# Two helices on a DUF503 domain: reading an interface change by change

The target is a DUF503 domain-containing protein from Myxococcia; DUF marks a domain whose function was unknown when the family was named. The binder is an 86-residue miniprotein.

Target sequence: MIVGVLRVSLLCPEGDSLKGKRKIVQKIKERVRSKFNASVAEVGDNELWQRITLGISVVGNESPFVNSQLDRILDFIDQLYLARILDHAIELIPFGDGFDDDLGDPEW

Starting design: QSSSSSSSSEREYYERRERQLLQQLYQLDYALYYFAEKLERRRDEGDEDDPDEIRRIERLIRFLSPIYRELEEDLEDVRAYLAANQ

Backbone model:
């Protein structure tokens, strides 16, 4: 199995209160959950209150599918116009029965 | 005029959400269990010579854990709705 993780850093356009930030975060989470079979939460240490860091995960059997879903989610968040994307990172991590051998060797 | 047809459509949405949340929780729980065991094994084997792998696994668990907790809360909310609207 593959777990795909997407970290998205966003700038809150009304970045003067934690309450305003939480409303925007909740709206983005609801819209993503409504459209995609994906998990989303606020993650990380948000040192600047104008910054939002979202974590998204998608699980699947094939890397191209998981990667495509994360790309679509990223584009969808961008098109909501609720907050500005500053940067993002995607990582695909294999796990489960197909990896019980404990690969001590790094993949090339 | 019938509110039941509106409630029926809304109920179908929440039933789909419940199935999605249960599947997401199952898959993420398995991933977290796998990585937690992998982390413990690396620490026990004295793989301190590869601290980057240990730190990578720690970051991954820290990233996935709040996602798992939010899924649990979402499932509780969906089940509360379904119970109230049987």
């Amino acid at each position: 199995m593959i777990v795909g993780v997407l970290r998205v850093s966003l700038l809150c356009p009304e970045g003067d209160s934690l309450k305003g930030k939480r409303k925007i975060v909740q709206k983005i989470k609801e819209r993503v959950r409504s459209k995609f079979n994906a998990s989303v939460a606020e993650v990380g240490d948000n040192e600047l209150w104008q910054r939002i860091t979202l974590g998204i995960s998608v699980v699947g059997n094939e890397s191209p599918f998981v990667n495509s879903q994360l790309d679509r989610i990223l584009d969808f968040i961008d098109q909501l116009y609720l907050a500005r994307i500053l940067d993002h990172a995607i990582e695909l991590i294999p796990f489960g029965d197909g990896f019980d051998d404990d690969l001590g060797d790094p993949e090339w | 005029q019938s509110s039941s047809s509106s409630s029926s459509s809304e109920r179908e949405y929440y039933e789909r959400r419940e199935r999605q949340l249960l599947q997401q929780l199952y898959q993420l729980d398995y991933a977290l269990y796998y990585f937690a065991e992998k982390l413990e094994r690396r620490r026990d084997e004295g793989d301190e010579d590869d601290p980057d792998e240990i730190r990578r696994i720690e970051r991954l668990i820290r990233f996935l854990s709040p996602i798992y907790r939010e899924l649990e809360e979402d499932l509780e909310d969906v089940r509360a709705y379904l119970a109230a609207n049987q």

Two binder helices do the work here. Helix 1 lays Tyr30, Ala31, Tyr34 and Phe35 against the target's Phe95, with Val3, Ile93 and Gly96 close by. Helix 2 sets Phe63 against the target's Val5, Arg7 and Gly55, and Ile67 against Ser39, Ala41, Gly55 and Ile56. Charges frame this greasy center: the binder's Glu70 and Asp74 pair with the target's Lys29 and Arg33, and its Arg56 pairs with Glu91. The binder's Arg17 lies near Arg33, a residue of the same charge.

All the structures and rankings below come from computation, and no experiment has tested them. Each design is compared with the running best. If it comes out ahead, it takes over that role; if not, its changes are dropped. Try to guess each result from the chemistry before reading on.

## 1. D50Y + D52G

Asp50 sits in the loop between the binder's helices and Asp52 at the start of helix 2. Neither has a steady contact with the target. The changes bring in a large aromatic residue and a glycine.

This design comes out ahead in the prediction and becomes the running best. Tyr50 grazes the target's Asp102, while Gly52 lies lightly against Gly104, Asp105 and Pro106. Elsewhere, the side chains of Gln24, Lys38 and Arg42 gain hydrogen bonds to the target's backbone. A likely reason is charge: this end of the target is rich in acids, and the binder now brings two fewer of its own.

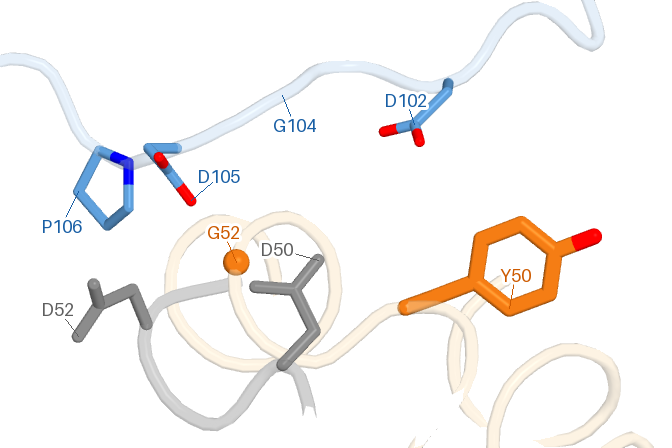
Close-up of D52G and D50Y, with the old side chains gray, the new ones orange and the target's Asp102, Gly104, Asp105 and Pro106 blue. Throughout, dashed lines are the polar contacts of just the one model drawn; the text follows the consensus of the predictions, so the two can differ.

## 2. L28H + E70G

Leu28, on helix 1, lightly touches the target's Ser39 and Ser57. Glu70, on helix 2, forms salt bridges with Lys29 and Arg33, rests on Ala41 and hydrogen-bonds to the backbone of Glu42.

The design falls behind in the prediction. His28 does find a hydrogen bond to Ser57 and packs against Val59, but Gly70 has no steady contact at all. Losing two salt bridges at once probably costs more than the histidine returns, though the pair can't be separated here.

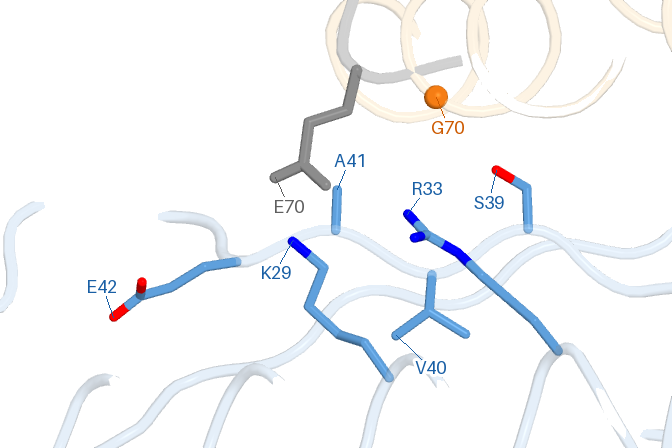
Close-up of E70G, with the target's Lys29, Arg33, Ser39, Val40, Ala41 and Glu42.

## 3. Y34D + Y50A

Tyr34, on helix 1, packs against the target's Phe95 and Gly96, and its side chain hydrogen-bonds to the backbone of Phe99. Tyr50 is the loop residue that grazes Asp102.

Against the running best, this one comes out behind in the prediction. Asp34 still meets Phe95 but loses Gly96 and the hydrogen bond, and Ala50 reaches nothing. The binder's Arg41 also loses its salt bridge with Asp100. A small, negatively charged side chain is probably a poor stand-in for an aromatic ring beside Phe95.

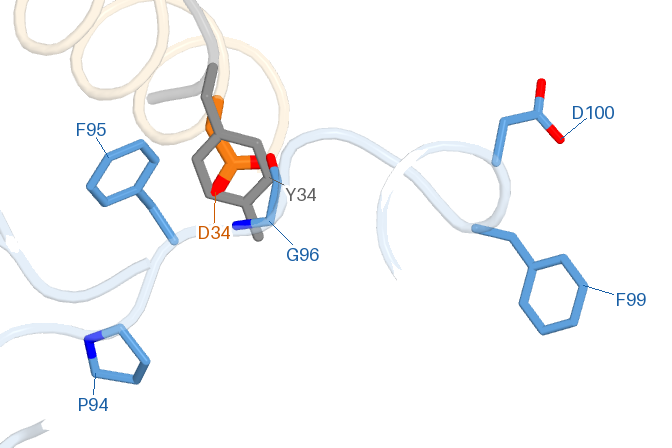
Close-up of Y34D, with the target's Pro94, Phe95, Gly96, Phe99 and Asp100.

## 4. Y30F + R59K + F63Y

Tyr30 packs against the target's Phe95 and Gly96, with a side-chain hydrogen bond to the backbone of Asp97. Arg59, on helix 2, touches Pro106 and hydrogen-bonds to the backbone of Trp108. Phe63 fills the space by Val5, Arg7 and Gly55.

The prediction puts this design far behind. Phe30 keeps its packing but not its hydrogen bond, and Lys59 holds on to Trp108. Tyr63 now touches Arg7 and Trp108, having left Val5 and Gly55. The added hydroxyl may suit that greasy spot badly, but three changes came together and the blame can't be assigned.

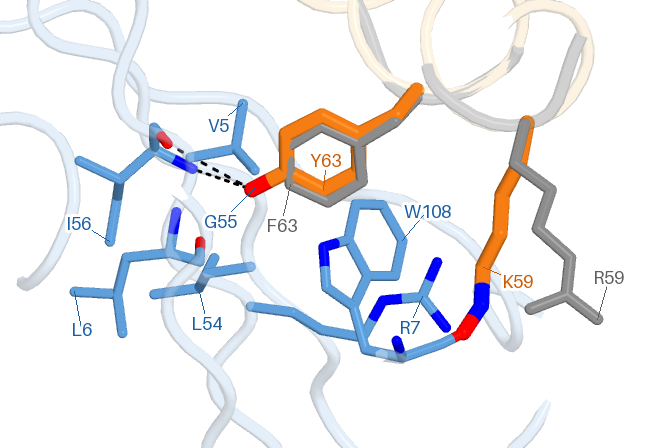
Close-up of F63Y and R59K, with the target's Val5, Leu6, Arg7, Leu54, Gly55, Ile56 and Trp108.

## 5. Y30F + K38R + E70Q

Tyr30 has the contacts just described. Lys38, near the end of helix 1, hydrogen-bonds to the backbone of the target's Asp101. Glu70 holds its salt bridges to Lys29 and Arg33.

This trio comes out behind in the prediction, even though Arg38 looks like a gain: it adds a salt bridge with Asp100 and packs against Leu103. Gln70 keeps a hydrogen bond to Lys29 and its place on Ala41, but being neutral it can't form a salt bridge. That loss is a reasonable suspect, alongside Tyr30's missing hydrogen bond.

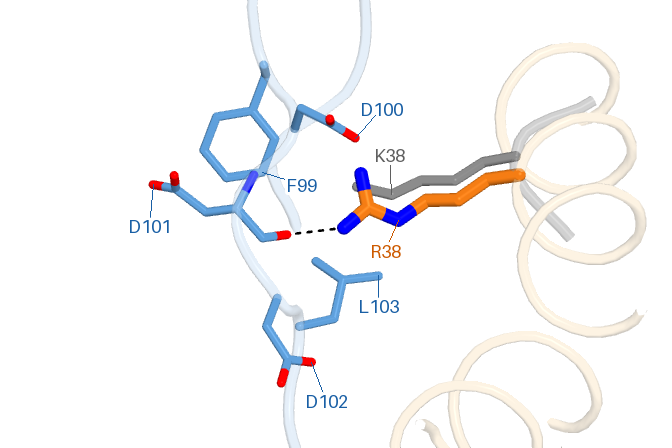
Close-up of K38R, with the target's Phe99, Asp100, Asp101, Asp102 and Leu103.

## 6. R17L + R55V

Arg17, early in helix 1, sits near the target's Arg33, positive beside positive. Arg55, on helix 2, makes a salt bridge with Asp105 and packs against Pro106.

The design lands behind the running best in the prediction. Leu17 now rests on Arg33 without the charge clash, and the binder's Asp74 picks up a salt bridge with Lys29. Val55, however, touches nothing steadily, and Arg41 loses its salt bridge with Asp100. The likelier cost is at position 55, where an uncharged side chain can't answer Asp105.

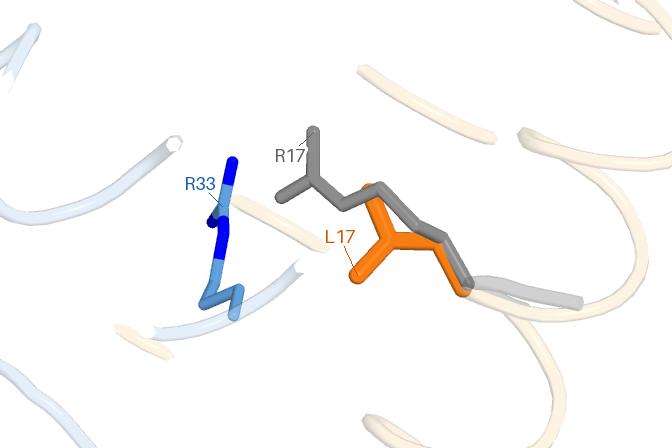
Close-up of R17L, with the target's Arg33.

## 7. R56N + F63H

Arg56, on helix 2, forms salt bridges with the target's Glu91 and Glu107 and packs along Leu103, Asp105 and Pro106. Phe63 is again the residue against Val5, Arg7 and Gly55.

This design drops far behind in the prediction. Asn56 only brushes Leu103, and His63 keeps Val5 and Arg7 but not Gly55. Both changes plausibly hurt, one by removing a positive charge from between two acids, the other by putting a more polar ring in a greasy spot.

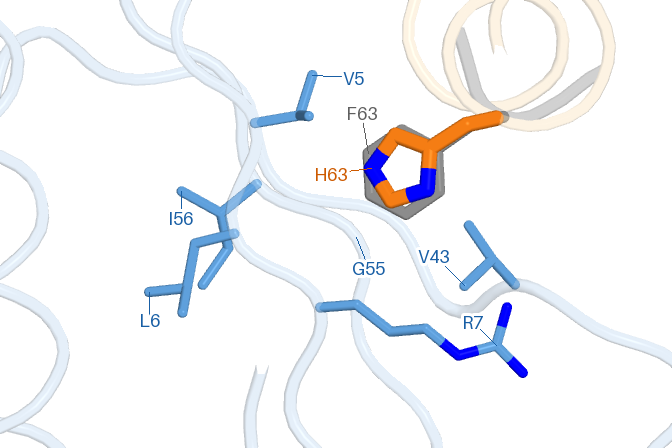
Close-up of F63H, with the target's Val5, Leu6, Arg7, Val43, Gly55 and Ile56.

## 8. A31M + Y34K + G52H

Ala31, on helix 1, packs against the target's Phe95. Tyr34 covers Phe95 and Gly96 and reaches the backbone of Phe99. Gly52 lies lightly by Gly104, Asp105 and Pro106.

The result is far behind in the prediction. The model no longer places the binder with any confidence, so there are no new contacts to interpret. Swapping an aromatic ring for a charged lysine beside Phe95 is one plausible cause, but the other two changes can't be cleared.

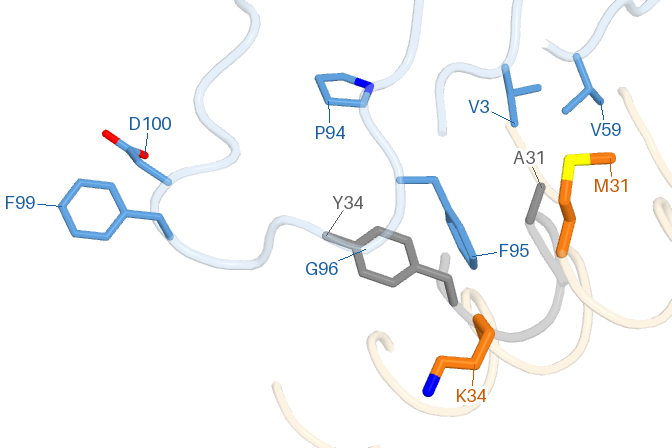
Close-up of Y34K and A31M, with the target's Val3, Val59, Pro94, Phe95, Gly96, Phe99 and Asp100.

## 9. Y13Q + R55H

Tyr13, near the start of helix 1, has no steady contact with the target. Arg55 has its salt bridge with Asp105 and its packing on Pro106.

This pair comes out behind in the prediction. Gln13 is as idle as the tyrosine was, while His55 loses both of the arginine's contacts. Nearby, Arg56 gives up its salt bridge with Glu107. The shorter, more weakly basic histidine is probably a poor replacement for arginine next to Asp105.

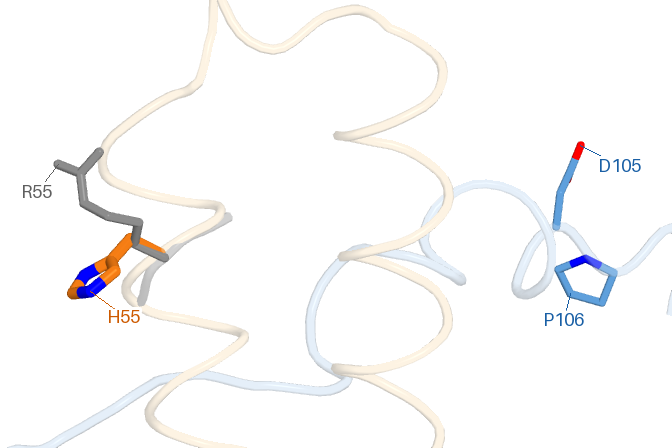
Close-up of R55H, with the target's Asp105 and Pro106.

## 10. A31L + P66E + V78A

Ala31 touches the target's Phe95. Pro66, on helix 2, packs against Val43. Val78, further along the same helix, has no steady contact.

The design comes out ahead in the prediction and is the new running best. Leu31 reaches Val3 as well as Phe95. Glu66 stays on Val43 and adds a side-chain hydrogen bond to the backbone of Gly44. Ala78 remains idle. Asp74 gains a salt bridge with Lys29, although Tyr30 loses its hydrogen bond to Asp97. The larger greasy side chain at 31 is a natural explanation, with Glu66 a possible partner in the gain.

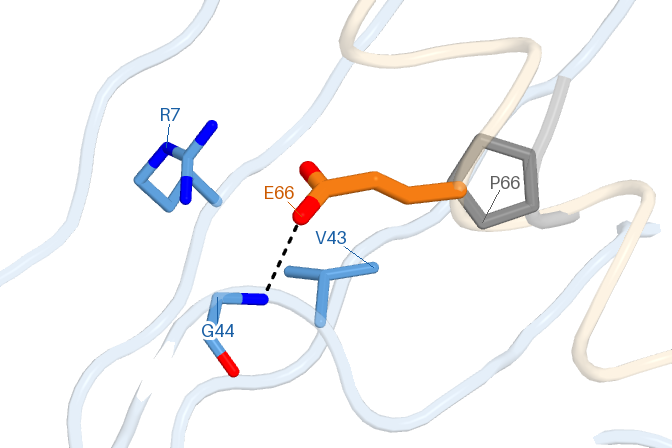
Close-up of P66E, with the target's Arg7, Val43 and Gly44.

## 11. L21K + L71I

Leu21, on helix 1, lightly touches the target's Arg33. Leu71, on helix 2, lies loosely against Arg33, Ser39 and Val40.

In the prediction this design is far behind, and the binder's placement is no longer trustworthy. With no contacts to read, charge offers the simplest guess: Lys21 would bring a second positive group toward Arg33. The leucine-to-isoleucine change is milder, but it was not tried alone.

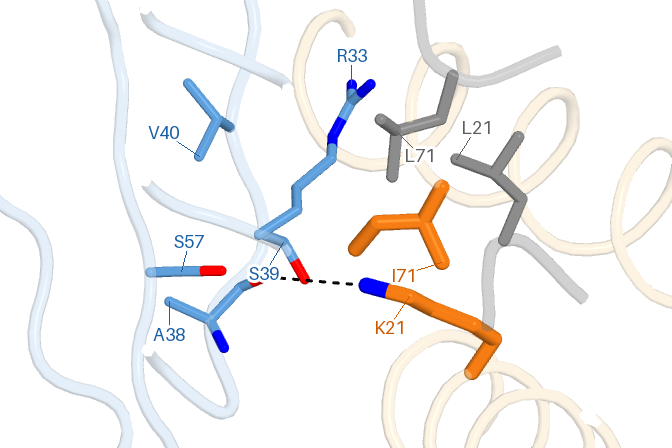
Close-up of L71I and L21K, with the target's Arg33, Ala38, Ser39, Val40 and Ser57.

## 12. R17Y + F35R + L64M

Arg17 is still near the target's Arg33. Phe35, on helix 1, packs into Val3, Ile93 and Phe95. Leu64, on helix 2, lightly touches Val5 and Ser57.

This one, too, ends up far behind in the prediction, with no reliable placement of the binder. The most suspect change is F35R, which would set a charged side chain among three greasy target residues.

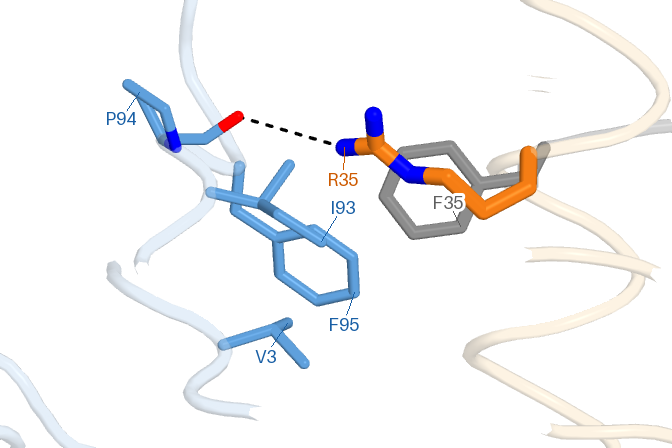
Close-up of F35R, with the target's Val3, Ile93, Pro94 and Phe95.

## 13. R17E + L21I + L28M

All three positions are on helix 1. Arg17 faces its like charge, Arg33; Leu21 grazes that same arginine; Leu28 lightly touches Ser39 and Ser57.

On paper the new contacts look good. The prediction nevertheless places the design behind. Glu17 turns the clash into a salt bridge with Arg33, Ile21 packs on Arg33 more firmly, and Met28 touches what the leucine did. The only listed loss is Ile67's contact with Ala41. The contacts don't explain this result.

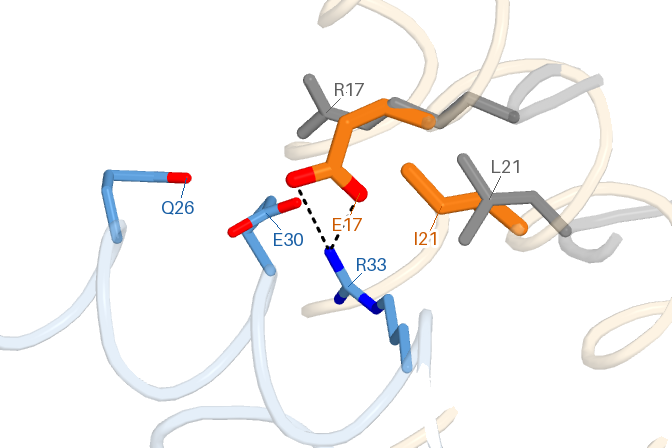
Close-up of R17E and L21I, with the target's Gln26, Glu30 and Arg33.

## 14. Q27E + E66A

Gln27, on helix 1, packs against the target's Val59. Glu66 packs against Val43 and hydrogen-bonds to the backbone of Gly44.

The design comes out far behind in the prediction. Glu27 keeps its contact with Val59, and Ala66 keeps Val43 but loses the bond to Gly44. Glu70 even regains a salt bridge with Lys29. The missing hydrogen bond may contribute, but it seems a small loss for so large a drop, and the new charge at 27 could matter too.

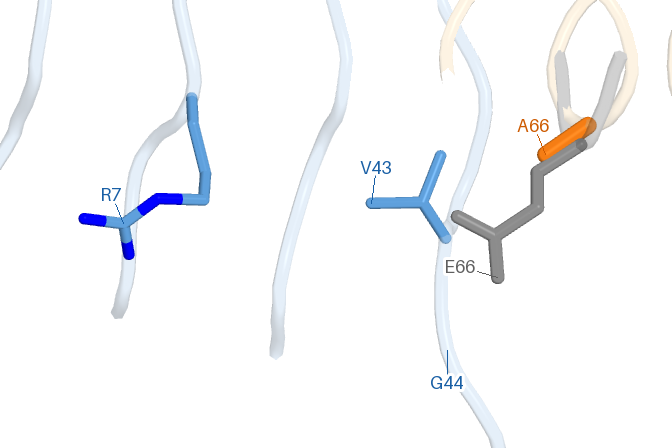
Close-up of E66A, with the target's Arg7, Val43 and Gly44.

## 15. Q24E + L64M

Gln24, on helix 1, hydrogen-bonds to the backbone of the target's Ala38 and packs on Ser39. Leu64 lightly touches Val5 and Ser57.

The prediction has this design behind the running best. Glu24 trades the Ala38 bond for one to Ser39, Met64 has no steady contact, and Ile67 loses its packing on Ile56. Glutamine's neutral amide may simply suit the backbone at Ala38 better than a charged acid does.

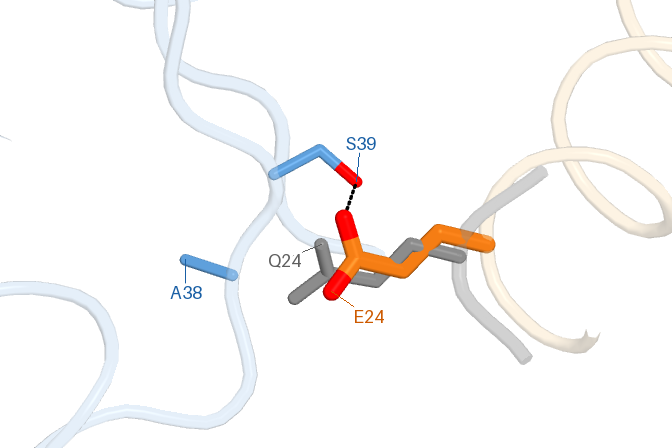
Close-up of Q24E, with the target's Ala38 and Ser39.

## 16. R17K + L21I + F63P

Arg17 and Leu21 both lie near the target's Arg33. Phe63 still packs against Val5, Arg7 and Gly55.

This design is far behind in the prediction, and the binder again has no dependable placement. R17K keeps the positive charge near Arg33. F63P is the harsher change, since proline removes the aromatic ring and tends to disrupt a helix, so it is the likeliest cause.

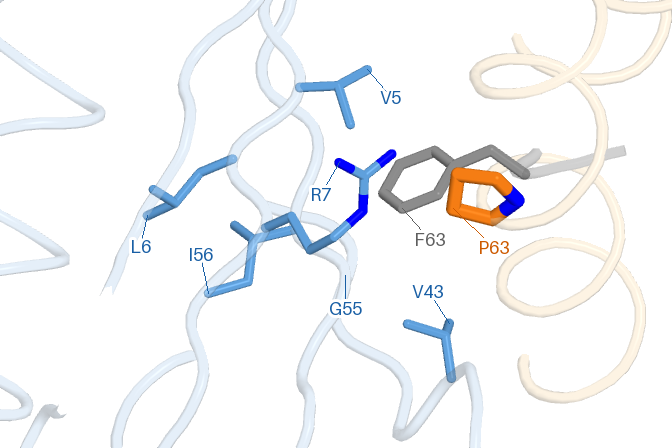
Close-up of F63P, with the target's Val5, Leu6, Arg7, Val43, Gly55 and Ile56.

## 17. R17L + E70G

Arg17 is positive beside the target's positive Arg33. In the current running best, Glu70 only packs against Ala41; its earlier salt bridges are absent.

The pair comes out ahead in the prediction and becomes the running best. Leu17 lightly touches Arg33, and Gly70 grazes Ala41. Relief of the like-charge clash is a sensible reason. Gly70 also has less to lose than it did beside L28H, when the glutamate still held both salt bridges.

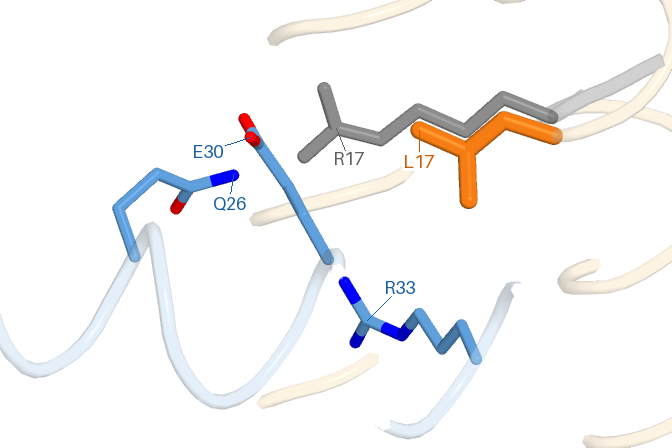
Close-up of R17L, with the target's Gln26, Glu30 and Arg33.

## 18. I57L + R62K + E76G

All three residues are on helix 2, and none has a steady contact with the target.

The prediction calls it about level with the running best, which stays in place. Leu57, Lys62 and Gly76 are as uninvolved as their predecessors, so a flat result is what the contacts would suggest.

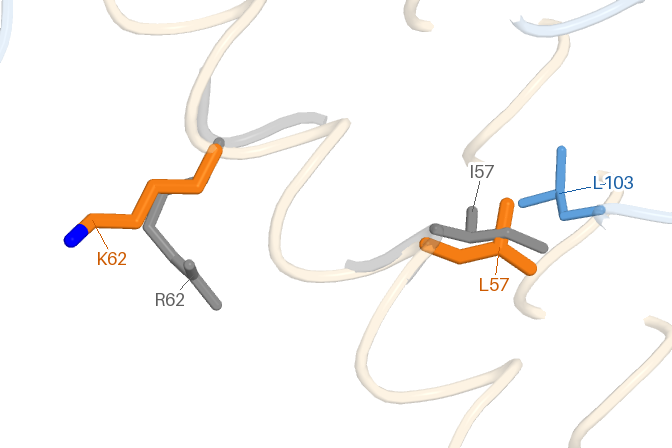
Close-up of I57L and R62K, with the target's Leu103.

## The overall best

The best design overall is the one from the seventeenth trial. It carries R17L, A31L, D50Y, D52G, P66E, E70G and V78A, and comes out far ahead of the starting design in the prediction.

Final design: QSSSSSSSSEREYYERLERQLLQQLYQLDYLLYYFAEKLERRRDEGDEDYPGEIRRIERLIRFLSEIYRGLEEDLEDARAYLAANQ

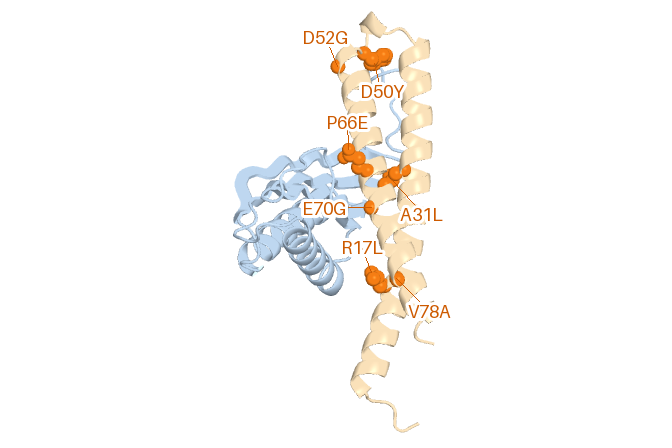
The whole final complex, with the target pale blue, the binder pale orange and the side chains that differ from the start shown as orange spheres.

## What this target wants from a binder

The predictions favor a greasy, aromatic center. Phe35 belongs against the target's Val3, Ile93 and Phe95, with Leu31 and Tyr34 beside it; designs with a charge at 34 or 35 all fall behind. Phe63 fits by Val5, Arg7 and Gly55, and designs with tyrosine, histidine or proline there fall far behind, always with other changes present.

Around that center, charge should be matched. Arg55 and Arg56 suit the target's acids, and both replacements of Arg55 go with weaker predictions. Asp74 answers Lys29 and Arg33. Near Arg33, leucine at 17 looks better than arginine, but only when paired with E70G; it fell behind alongside R55V. A salt bridge from Glu17 did not rescue its design.

At the edges, Gln24 and Glu66 do well to keep their hydrogen bonds to the target's backbone at Ala38 and Gly44. Position 70 depends on context: glycine is tolerated once glutamate's salt bridges are gone.

What to avoid is charge or extra polarity in the greasy center, positive charge crowding Arg33, and needless acids near the target's own acidic end. Most of these changes were tried in groups, so treat each lesson as a lead to test singly.